The target is an RNA polymerase sigma factor from Gammaproteobacteria.

Target sequence: MTTKIGFQQELPEEVVEQAKRGDMKAFEQIYRTYANACYSVALRICDQTTMAQDVMQESFVKVMRRIESFRGDGRFASWLKQIVIHETINRIRSNNRIHLVGEDELLKSESKDLFNQSWLDVCRDLDSFLSRLSTTARAVLLLHEVEGYSHREIANLFGKSESFSKITLFRAYAALKQLAEKQQERQNALK

Starting binder sequence: SDEEAERTRKLIQSLDLLTLMARNKTKRIRAASPEELAEELAEKEALVEVVLPFAKVFAPQVVEAGDEDAEEAFAKYLSAIRIAEKAGDDNN

Here is the predicted structure of the unmutated complex.
């Protein structure tokens, strides 16, 4: 019925073991199986095409270096996904150090672009609506609500406190609620 | 047309994302320790408040587009939210 895609795809255990021994054909098969999934999860979290491409490439470099440490007691795809997510957060943290001076970390300053779209178009593209959040707030929300990471795990990924993750998430929801309410009020007034 | 197909794809992706968020939140509430439960419930309320305006708009678009898969995904999302709320009450 449904074809497995993305990180739900399974590799034969033999391919992973061959890659652990340095077989380059096995690495190529791993790459061809998961590269698009790696790119997609990175892009969803960071919302930047260039960064997502860099993350995908660096993650496979790390797979080549670290695959011997994969013990095989869990799904390889899950292990790979964790590498991708960790690298994505590292890149977001690096950009945040560059942009920390004088910026509010929760919303992007360009909220006027949302008001230029009809509410129906906004509803059709929730991912675009979530892109109104700062990169950090977006990452925390998606890690917690989509990827199932605990606040402690998110704190560890960012090198921050558990309170950072909790506060960021609640503030992100408050900001999104206000944006949605303003857009709905604008749509109602135009009727 | 290509624009209409792209809008339909984005709608389906949005419903899939909402479904994933609702399903994962349900799983977390069921797994929550007593001290975690209040936090997960407060976060669920915040999530629902953000996504509910979207859910109220989706049905007319899905019906007008004639896409039964998108309409079913929307109904699944609303049902999943209601089921998660009831399961959280029952399993506590």
């Amino acid at each position: 019925m449904t074809t497995k895609i993305g990180f739900q795809q399974e590799l034969p255990e033999e391919v992973v073991e061959q890659a652990k021994r340095g077989d380059m054909k096995a690495f190529e098969q791993i790459y061809r199986t998961y590269a698009n999934a790696c790119y997609s999860v990175a892009l969803r979290i960071c919302d930047q095409t260039t960064m997502a491409q860099d993350v995908m490439q660096e993650s496979f470099v790390k797979v080549m270096r670290r695959i011997e440490s994969f013990r095989g007691d869990g799904r390889f795809a899950s292990w790979l996904k964790q590498i991708v997510i960790h690298e994505t957060i590292n890149r977001i943290r690096s950009n945040n150090r560059i942009h920390l001076v004088g910026e509010d970390e929760l919303l992007k300053s360009e909220s006027k672009d949302l008001f230029n779209q009809s509410w129906l178009d906004v509803c059709r593209d929730l991912d675009s609506f979530l892109s109104r959040l700062s990169t950090t707030a977006r990452a925390v929300l998606l890690l917690h609500e989509v990827e199932g990471y605990s606040h402690r795990e998110i704190a560890n990924l960012f090198g921050k406190s558990e309170s950072f993750s909790k506060i960021t998430l609640f503030r992100a929801y408050a900001a999104l609620k206000q944006l949605a309410e303003k857009q709905q009020e604008r749509q109602n007034a135009l009727k | 047309s290509d624009e209409e197909a792209e809008r339909t794809r984005k709608l389906i992706q949005s419903l899939d994302l909402l479904t994933l968020m609702a399903r994962n939140k349900t799983k977390r509430i069921r797994a929550a320790s007593p001290e975690e439960l209040a936090e997960e419930l407060a976060e669920k309320e915040a999530l629902v408040e953000v996504v509910l305006p979207f859910a109220k708009v989706f049905a007319p678009q899905v019906v007008e587009a004639g896409d039964e898969d998108a309409e079913e995904a929307f109904a699944k999302y609303l049902s999943a939210i209601r089921i998660a709320e009831k399961a959280g009450d029952d399993n506590n």

All structures and outcomes described here are a model's predictions, and none has been verified by experiment.

## Design 1: position 53

Alanine in place of the binder's Pro53 gave a better predicted binder than the starting design. Proline, in the second helix, had rested against the target's Trp119, whereas alanine only grazed Lys177 and Ala180. The larger gains were nearby: the binder's Phe54 now packed against the target's Leu176 and Ala180, and binder Val57 traded Cys123 for Ala180. Proline lacks a backbone amide hydrogen and disturbs helices, so its removal probably let this stretch settle against the target. This design became the reference.

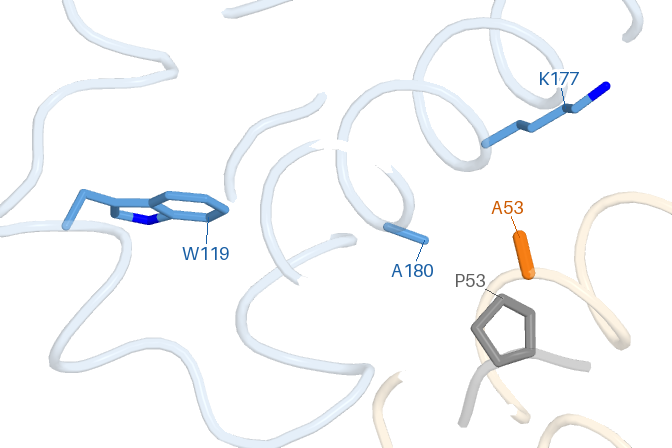
Alanine in place of Pro53, with the old side chain gray, the new one orange, and the target's Trp119, Lys177 and Ala180 blue. Dashes in these pictures mark polar contacts in a single prediction; the text goes by what most predictions agree on, which may be fewer bonds.

## Design 2: position 46

With glycine in place of Ala46, the design was a much poorer predicted binder, and the reference stood. The alanine methyl group, on the second helix, had fitted against the target's Phe170 and Tyr173. Glycine removes that group and makes a helix more flexible, and either effect may have mattered. The variant could not be placed on the target with confidence.

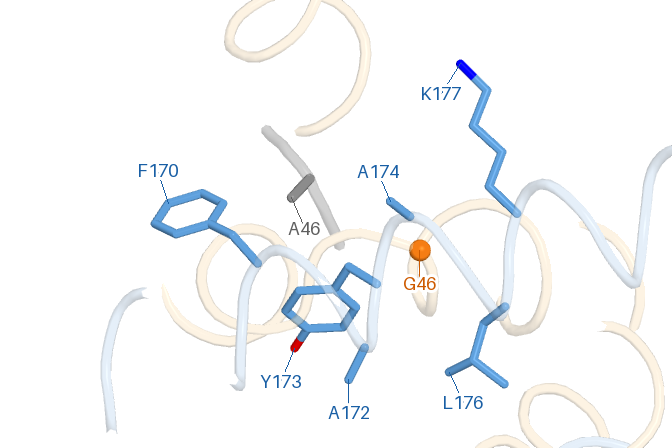
Glycine in place of Ala46, overlaid on the earlier pose near the target's Phe170, Tyr173 and Lys177.

## Design 3: position 28

Serine in place of Arg28 made a much poorer predicted binder and was dropped. Arginine had reached from the first helix to brush the target's His144 and Gly148, while serine made no lasting contact. The salt bridge from binder Lys25 to target Glu145 also disappeared, although other contacts formed. Arginine may have helped position this end of the helix, but its light contacts do not explain so large a loss.

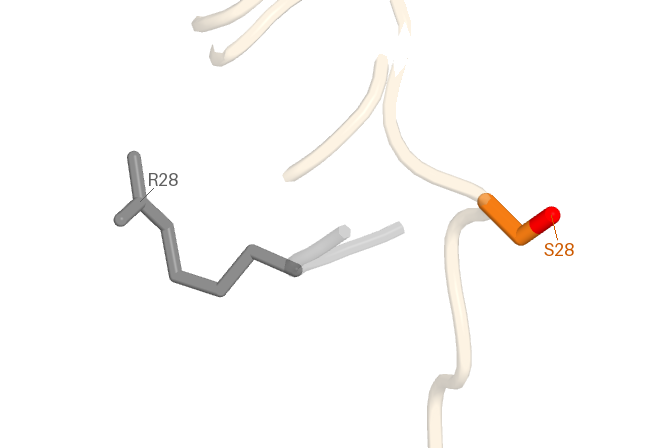
Serine in place of Arg28, with the earlier binder overlaid on the new pose and no target residue near enough to show.

## Design 4: position 23

Glutamate in place of Arg23 left an about equally good predicted binder, so arginine stayed. Neither side chain made steady contact with the target, which probably explains why this first-helix position tolerated a reversal of charge.

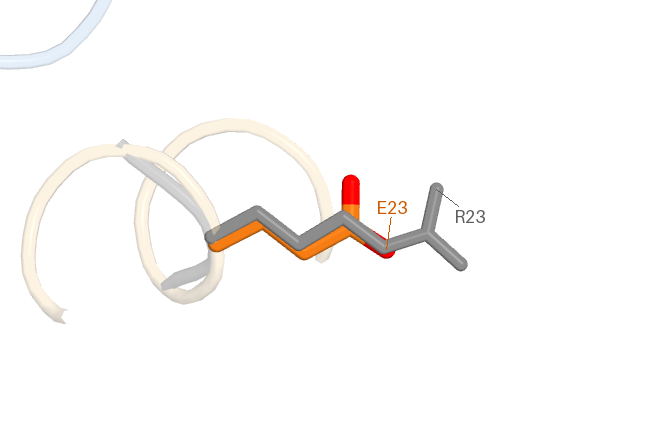
Glutamate in place of Arg23, with no target residue near enough to show.

## Design 5: position 61

Methionine in place of Gln61 produced a better predicted binder. Glutamine had only skimmed the target's Arg124 and Gln187, but methionine packed against Arg124. An arginine has a hydrocarbon stem beneath its charged tip, and a flexible nonpolar side chain plausibly suited that surface. Elsewhere, binder Leu17 gained contact with target Val146, and binder Glu39 formed a salt bridge with Lys166. The design, carrying Ala53 and Met61, became the reference.

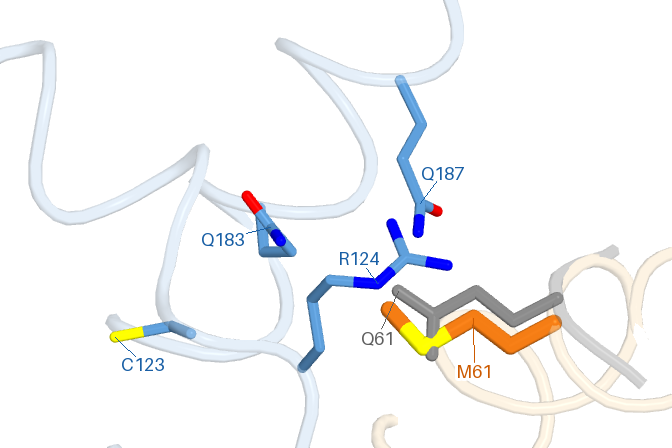
Methionine in place of Gln61, beside the target's Cys123, Arg124, Gln183 and Gln187.

## Design 6: position 21

Histidine in place of Met21 yielded a much poorer predicted binder, which was set aside. Methionine had extended from the first helix to lie against the target's Glu145 and Val146. A rigid, polar ring was probably less able to follow that surface, although the model found no reliable binding arrangement in which to check this.

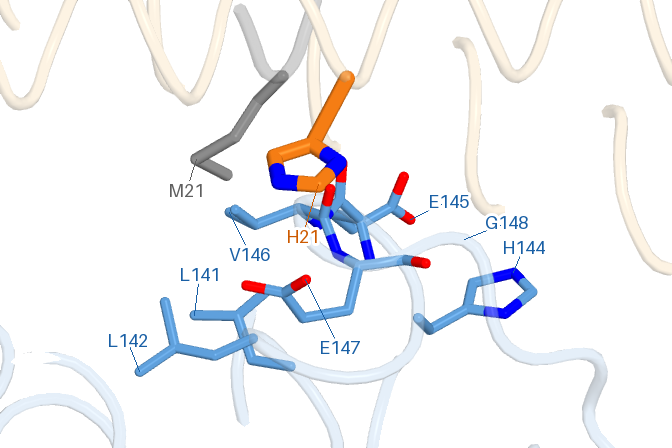
Histidine in place of Met21, overlaid on the earlier pose near the target's Leu142, Glu145 and Val146.

## Design 7: position 39

With leucine in place of Glu39, the design was neither a better nor a poorer predicted binder. Glutamate, in the second helix, had packed against the target's Lys166 and paired with its charge. Leucine gave up the salt bridge but lay against both Lys166 and Phe170. The added nonpolar contact may have compensated, or the bridge may have been worth little. Glutamate was retained.

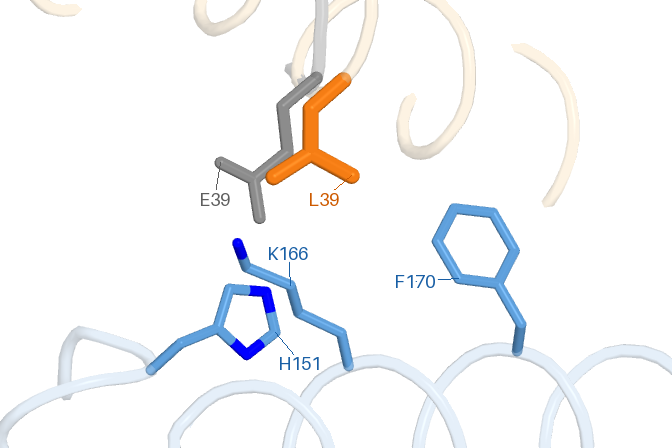
Leucine in place of Glu39, near the target's His151, Lys166 and Phe170.

## Design 8: position 61

Serine in place of Met61 gave a poorer predicted binder. The short, polar side chain lost the packing against the target's Arg124, and the Leu17 and Glu39 contacts that had arrived with methionine went too. This supported the inference that the position benefited from length and nonpolar surface. Methionine stayed.

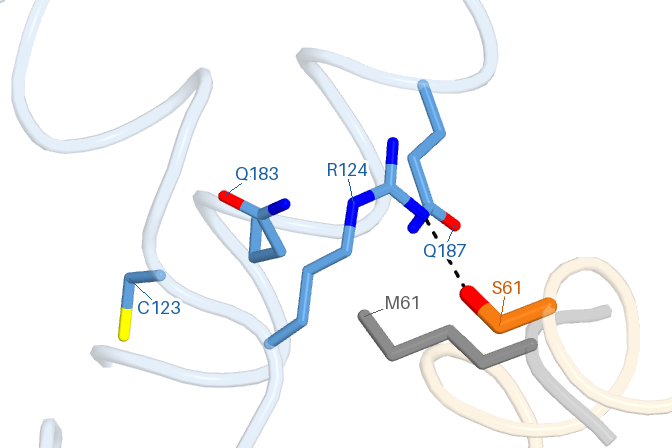
Serine in place of Met61, near the target's Cys123, Arg124, Gln183 and Gln187.

## Design 9: positions 14, 47 and 49

Glutamine in place of Ser14, phenylalanine in place of Leu47 and glycine in place of Glu49 together made a comparable predicted binder. Gln14 lay against the target's Asp125 and Leu126 but lost serine's hydrogen bond to the Leu126 backbone. Phe47 kept leucine's contact with target Tyr173 and added Glu145, while Gly49 gave up a salt bridge to Lys177. Gains and losses may have cancelled, and none of these substitutions was kept from this design.

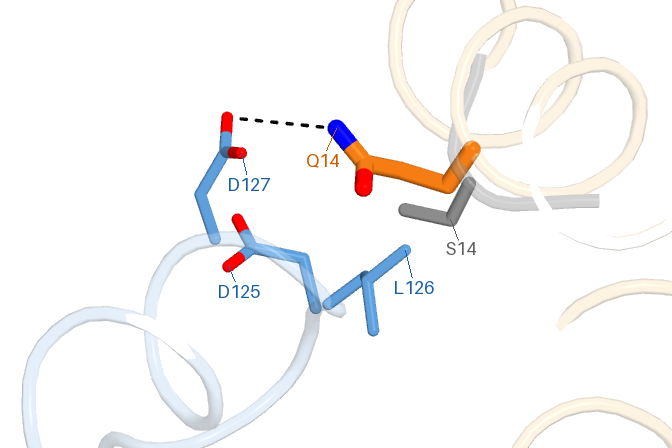
Glutamine in place of Ser14, beside the target's Asp125, Leu126 and Asp127.

## Design 10: positions 42, 47 and 63

A design with lysine in place of Ala42, phenylalanine in place of Leu47 and glutamate in place of Val63 was a better predicted binder. Lys42, like alanine, only brushed the target's Phe170, and position 63 had no steady target contact before or after. Phe47 again spanned the target's Glu145 and Tyr173, and, as in the previous design, binder Lys25 gained a hydrogen bond to Tyr173. The broad aromatic ring offered the most visible explanation, but its effect was not isolated. All three substitutions joined Ala53 and Met61 in the new reference.

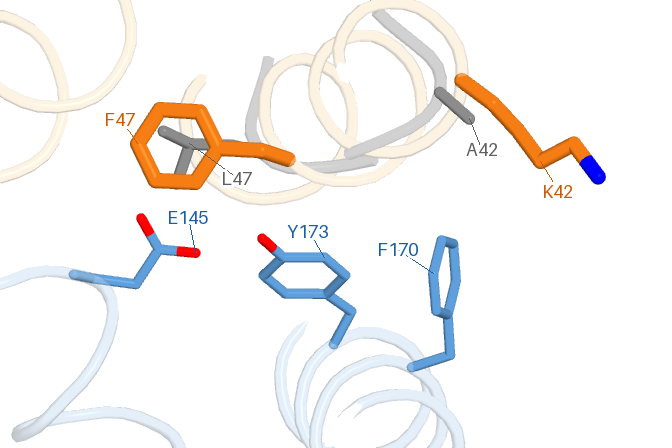
Phenylalanine in place of Leu47 and lysine in place of Ala42, with the target's Glu145, Phe170 and Tyr173.

## Design 11: position 39

Asparagine in place of Glu39 resulted in much the same quality of predicted binder, and was not adopted. The shorter, neutral side chain lost the salt bridge and only grazed the target's His151 and Lys166. Since leucine had also been tolerated, the charge pair appeared dispensable.

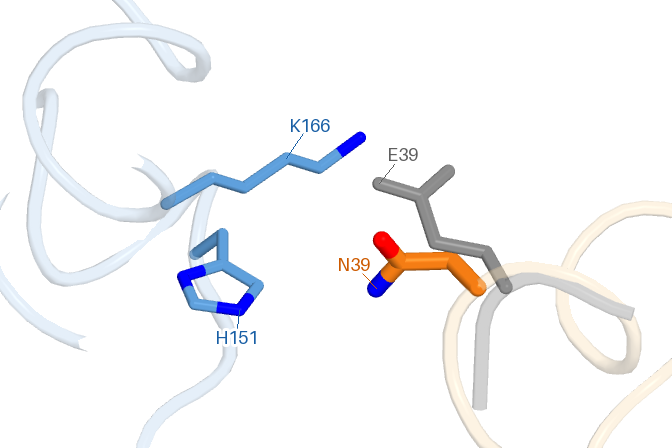
Asparagine in place of Glu39, near the target's His151 and Lys166.

## Design 12: positions 7, 47 and 64

Tyrosine in place of Arg7, glycine in place of Phe47 and aspartate in place of Glu64 made a poorer predicted binder, leaving the reference unchanged. Tyr7 still packed against the target's Arg124, without arginine's like charge, while Asp64 lost glutamate's salt bridge to that residue. Gly47 lost target Glu145 and scarcely reached Tyr173, and the binder's Asn24 and Arg28 lost hydrogen bonds to the target backbone. Removing the ring was a plausible cause, though the combination left this uncertain.

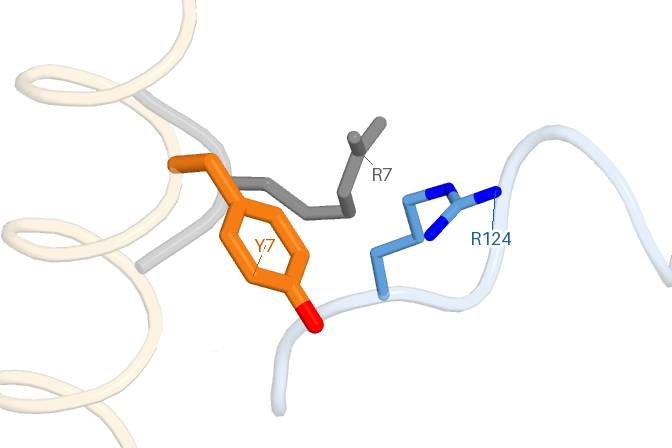
Tyrosine in place of Arg7, beside the target's Arg124.

## Design 13: positions 54, 58 and 61

With leucine in place of Phe54, proline in place of Phe58 and glutamate in place of Met61, the design was a much poorer predicted binder and was discarded. Phe54 had nestled among the target's Leu126, Phe129, Leu176 and Ala180, while Phe58 had lain against Asp125 and Met61 against Arg124. The variant had no dependable modelled position on the target. A smaller hydrophobic anchor, a proline within the helix and a charge replacing methionine could each have contributed.

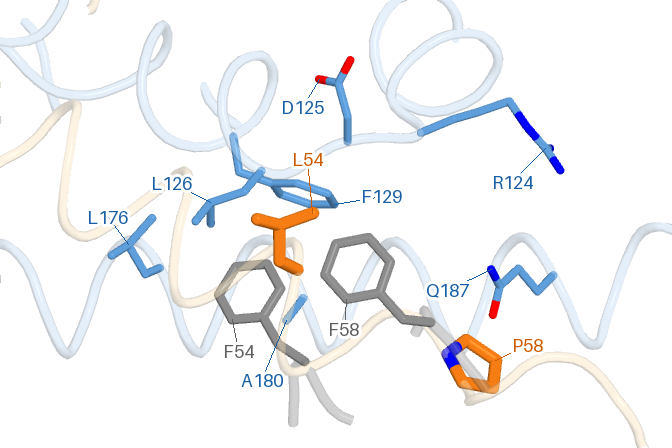
Leucine in place of Phe54 and proline in place of Phe58, overlaid on the earlier pose near the target's Asp125, Leu126, Phe129, Leu176 and Ala180.

## Design 14: position 49

Aspartate in place of Glu49 gave an equivalent predicted binder, and glutamate was kept. Both acids packed against the target's Lys177 and formed a salt bridge with it. The flexible lysine presumably accommodated the shorter partner.

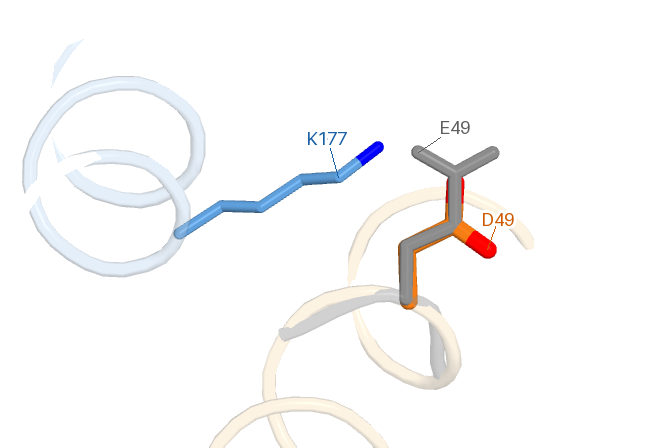
Aspartate in place of Glu49, beside the target's Lys177.

## Design 15: position 64

On its own, aspartate in place of Glu64 left the design about as good a predicted binder as the reference, which stood. The salt bridge to the target's Arg124 vanished at little apparent cost. This suggested that the decline in design 12 had come from position 7, position 47 or the combination.

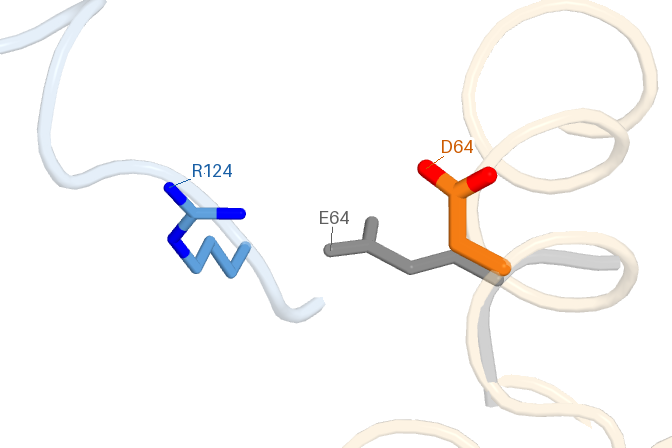
Aspartate in place of Glu64, near the target's Arg124.

## Design 16: position 10

Threonine in place of Lys10 made a similar predicted binder and was not retained. Lysine had lain against the target's Asp125, which threonine only brushed. This contact, early in the first helix, seemed to contribute little.

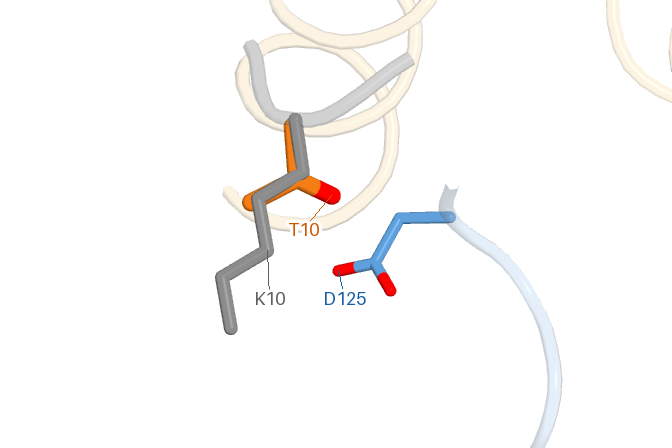
Threonine in place of Lys10, near the target's Asp125.

## What the predictions favored

Design 10 was the best overall, a much better predicted binder than the starting design, with a confidently modelled interface. It carried Lys42, Phe47, Ala53, Met61 and Glu63.

Final binder sequence: SDEEAERTRKLIQSLDLLTLMARNKTKRIRAASPEELAEELKEKEAFVEVVLAFAKVFAPMVEEAGDEDAEEAFAKYLSAIRIAEKAGDDNN

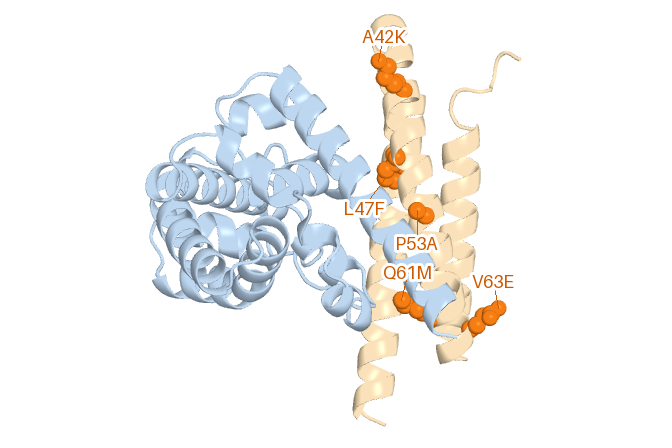
The final complex, with the target pale blue, the binder pale orange and the side chains that differ from the start as orange spheres.

The predictions favored close nonpolar packing from two helices. On the binder's second helix, this meant alanine at 46 against the target's Phe170 and Tyr173, alanine rather than proline at 53, and a long nonpolar side chain at 61 against Arg124. Phenylalanines at 47, against Tyr173 and Glu145, and at 54, in the patch around Phe129, also looked valuable, though neither was tested alone.

On the first helix, the model preferred methionine at 21 against the target's Glu145 and Val146, and arginine at 28 beside His144. Binder Leu17 and Leu18 covered target Leu126, and binder Asn24 and Lys25 supplied polar contacts around Glu145, but these positions were never varied.

The binder's charges at 10, 23 and 39, and the length of its acids at 49 and 64, mattered little. The predictions argued against glycine or proline along the contact face of the second helix, histidine at 21, and short side chains at 28 and 61.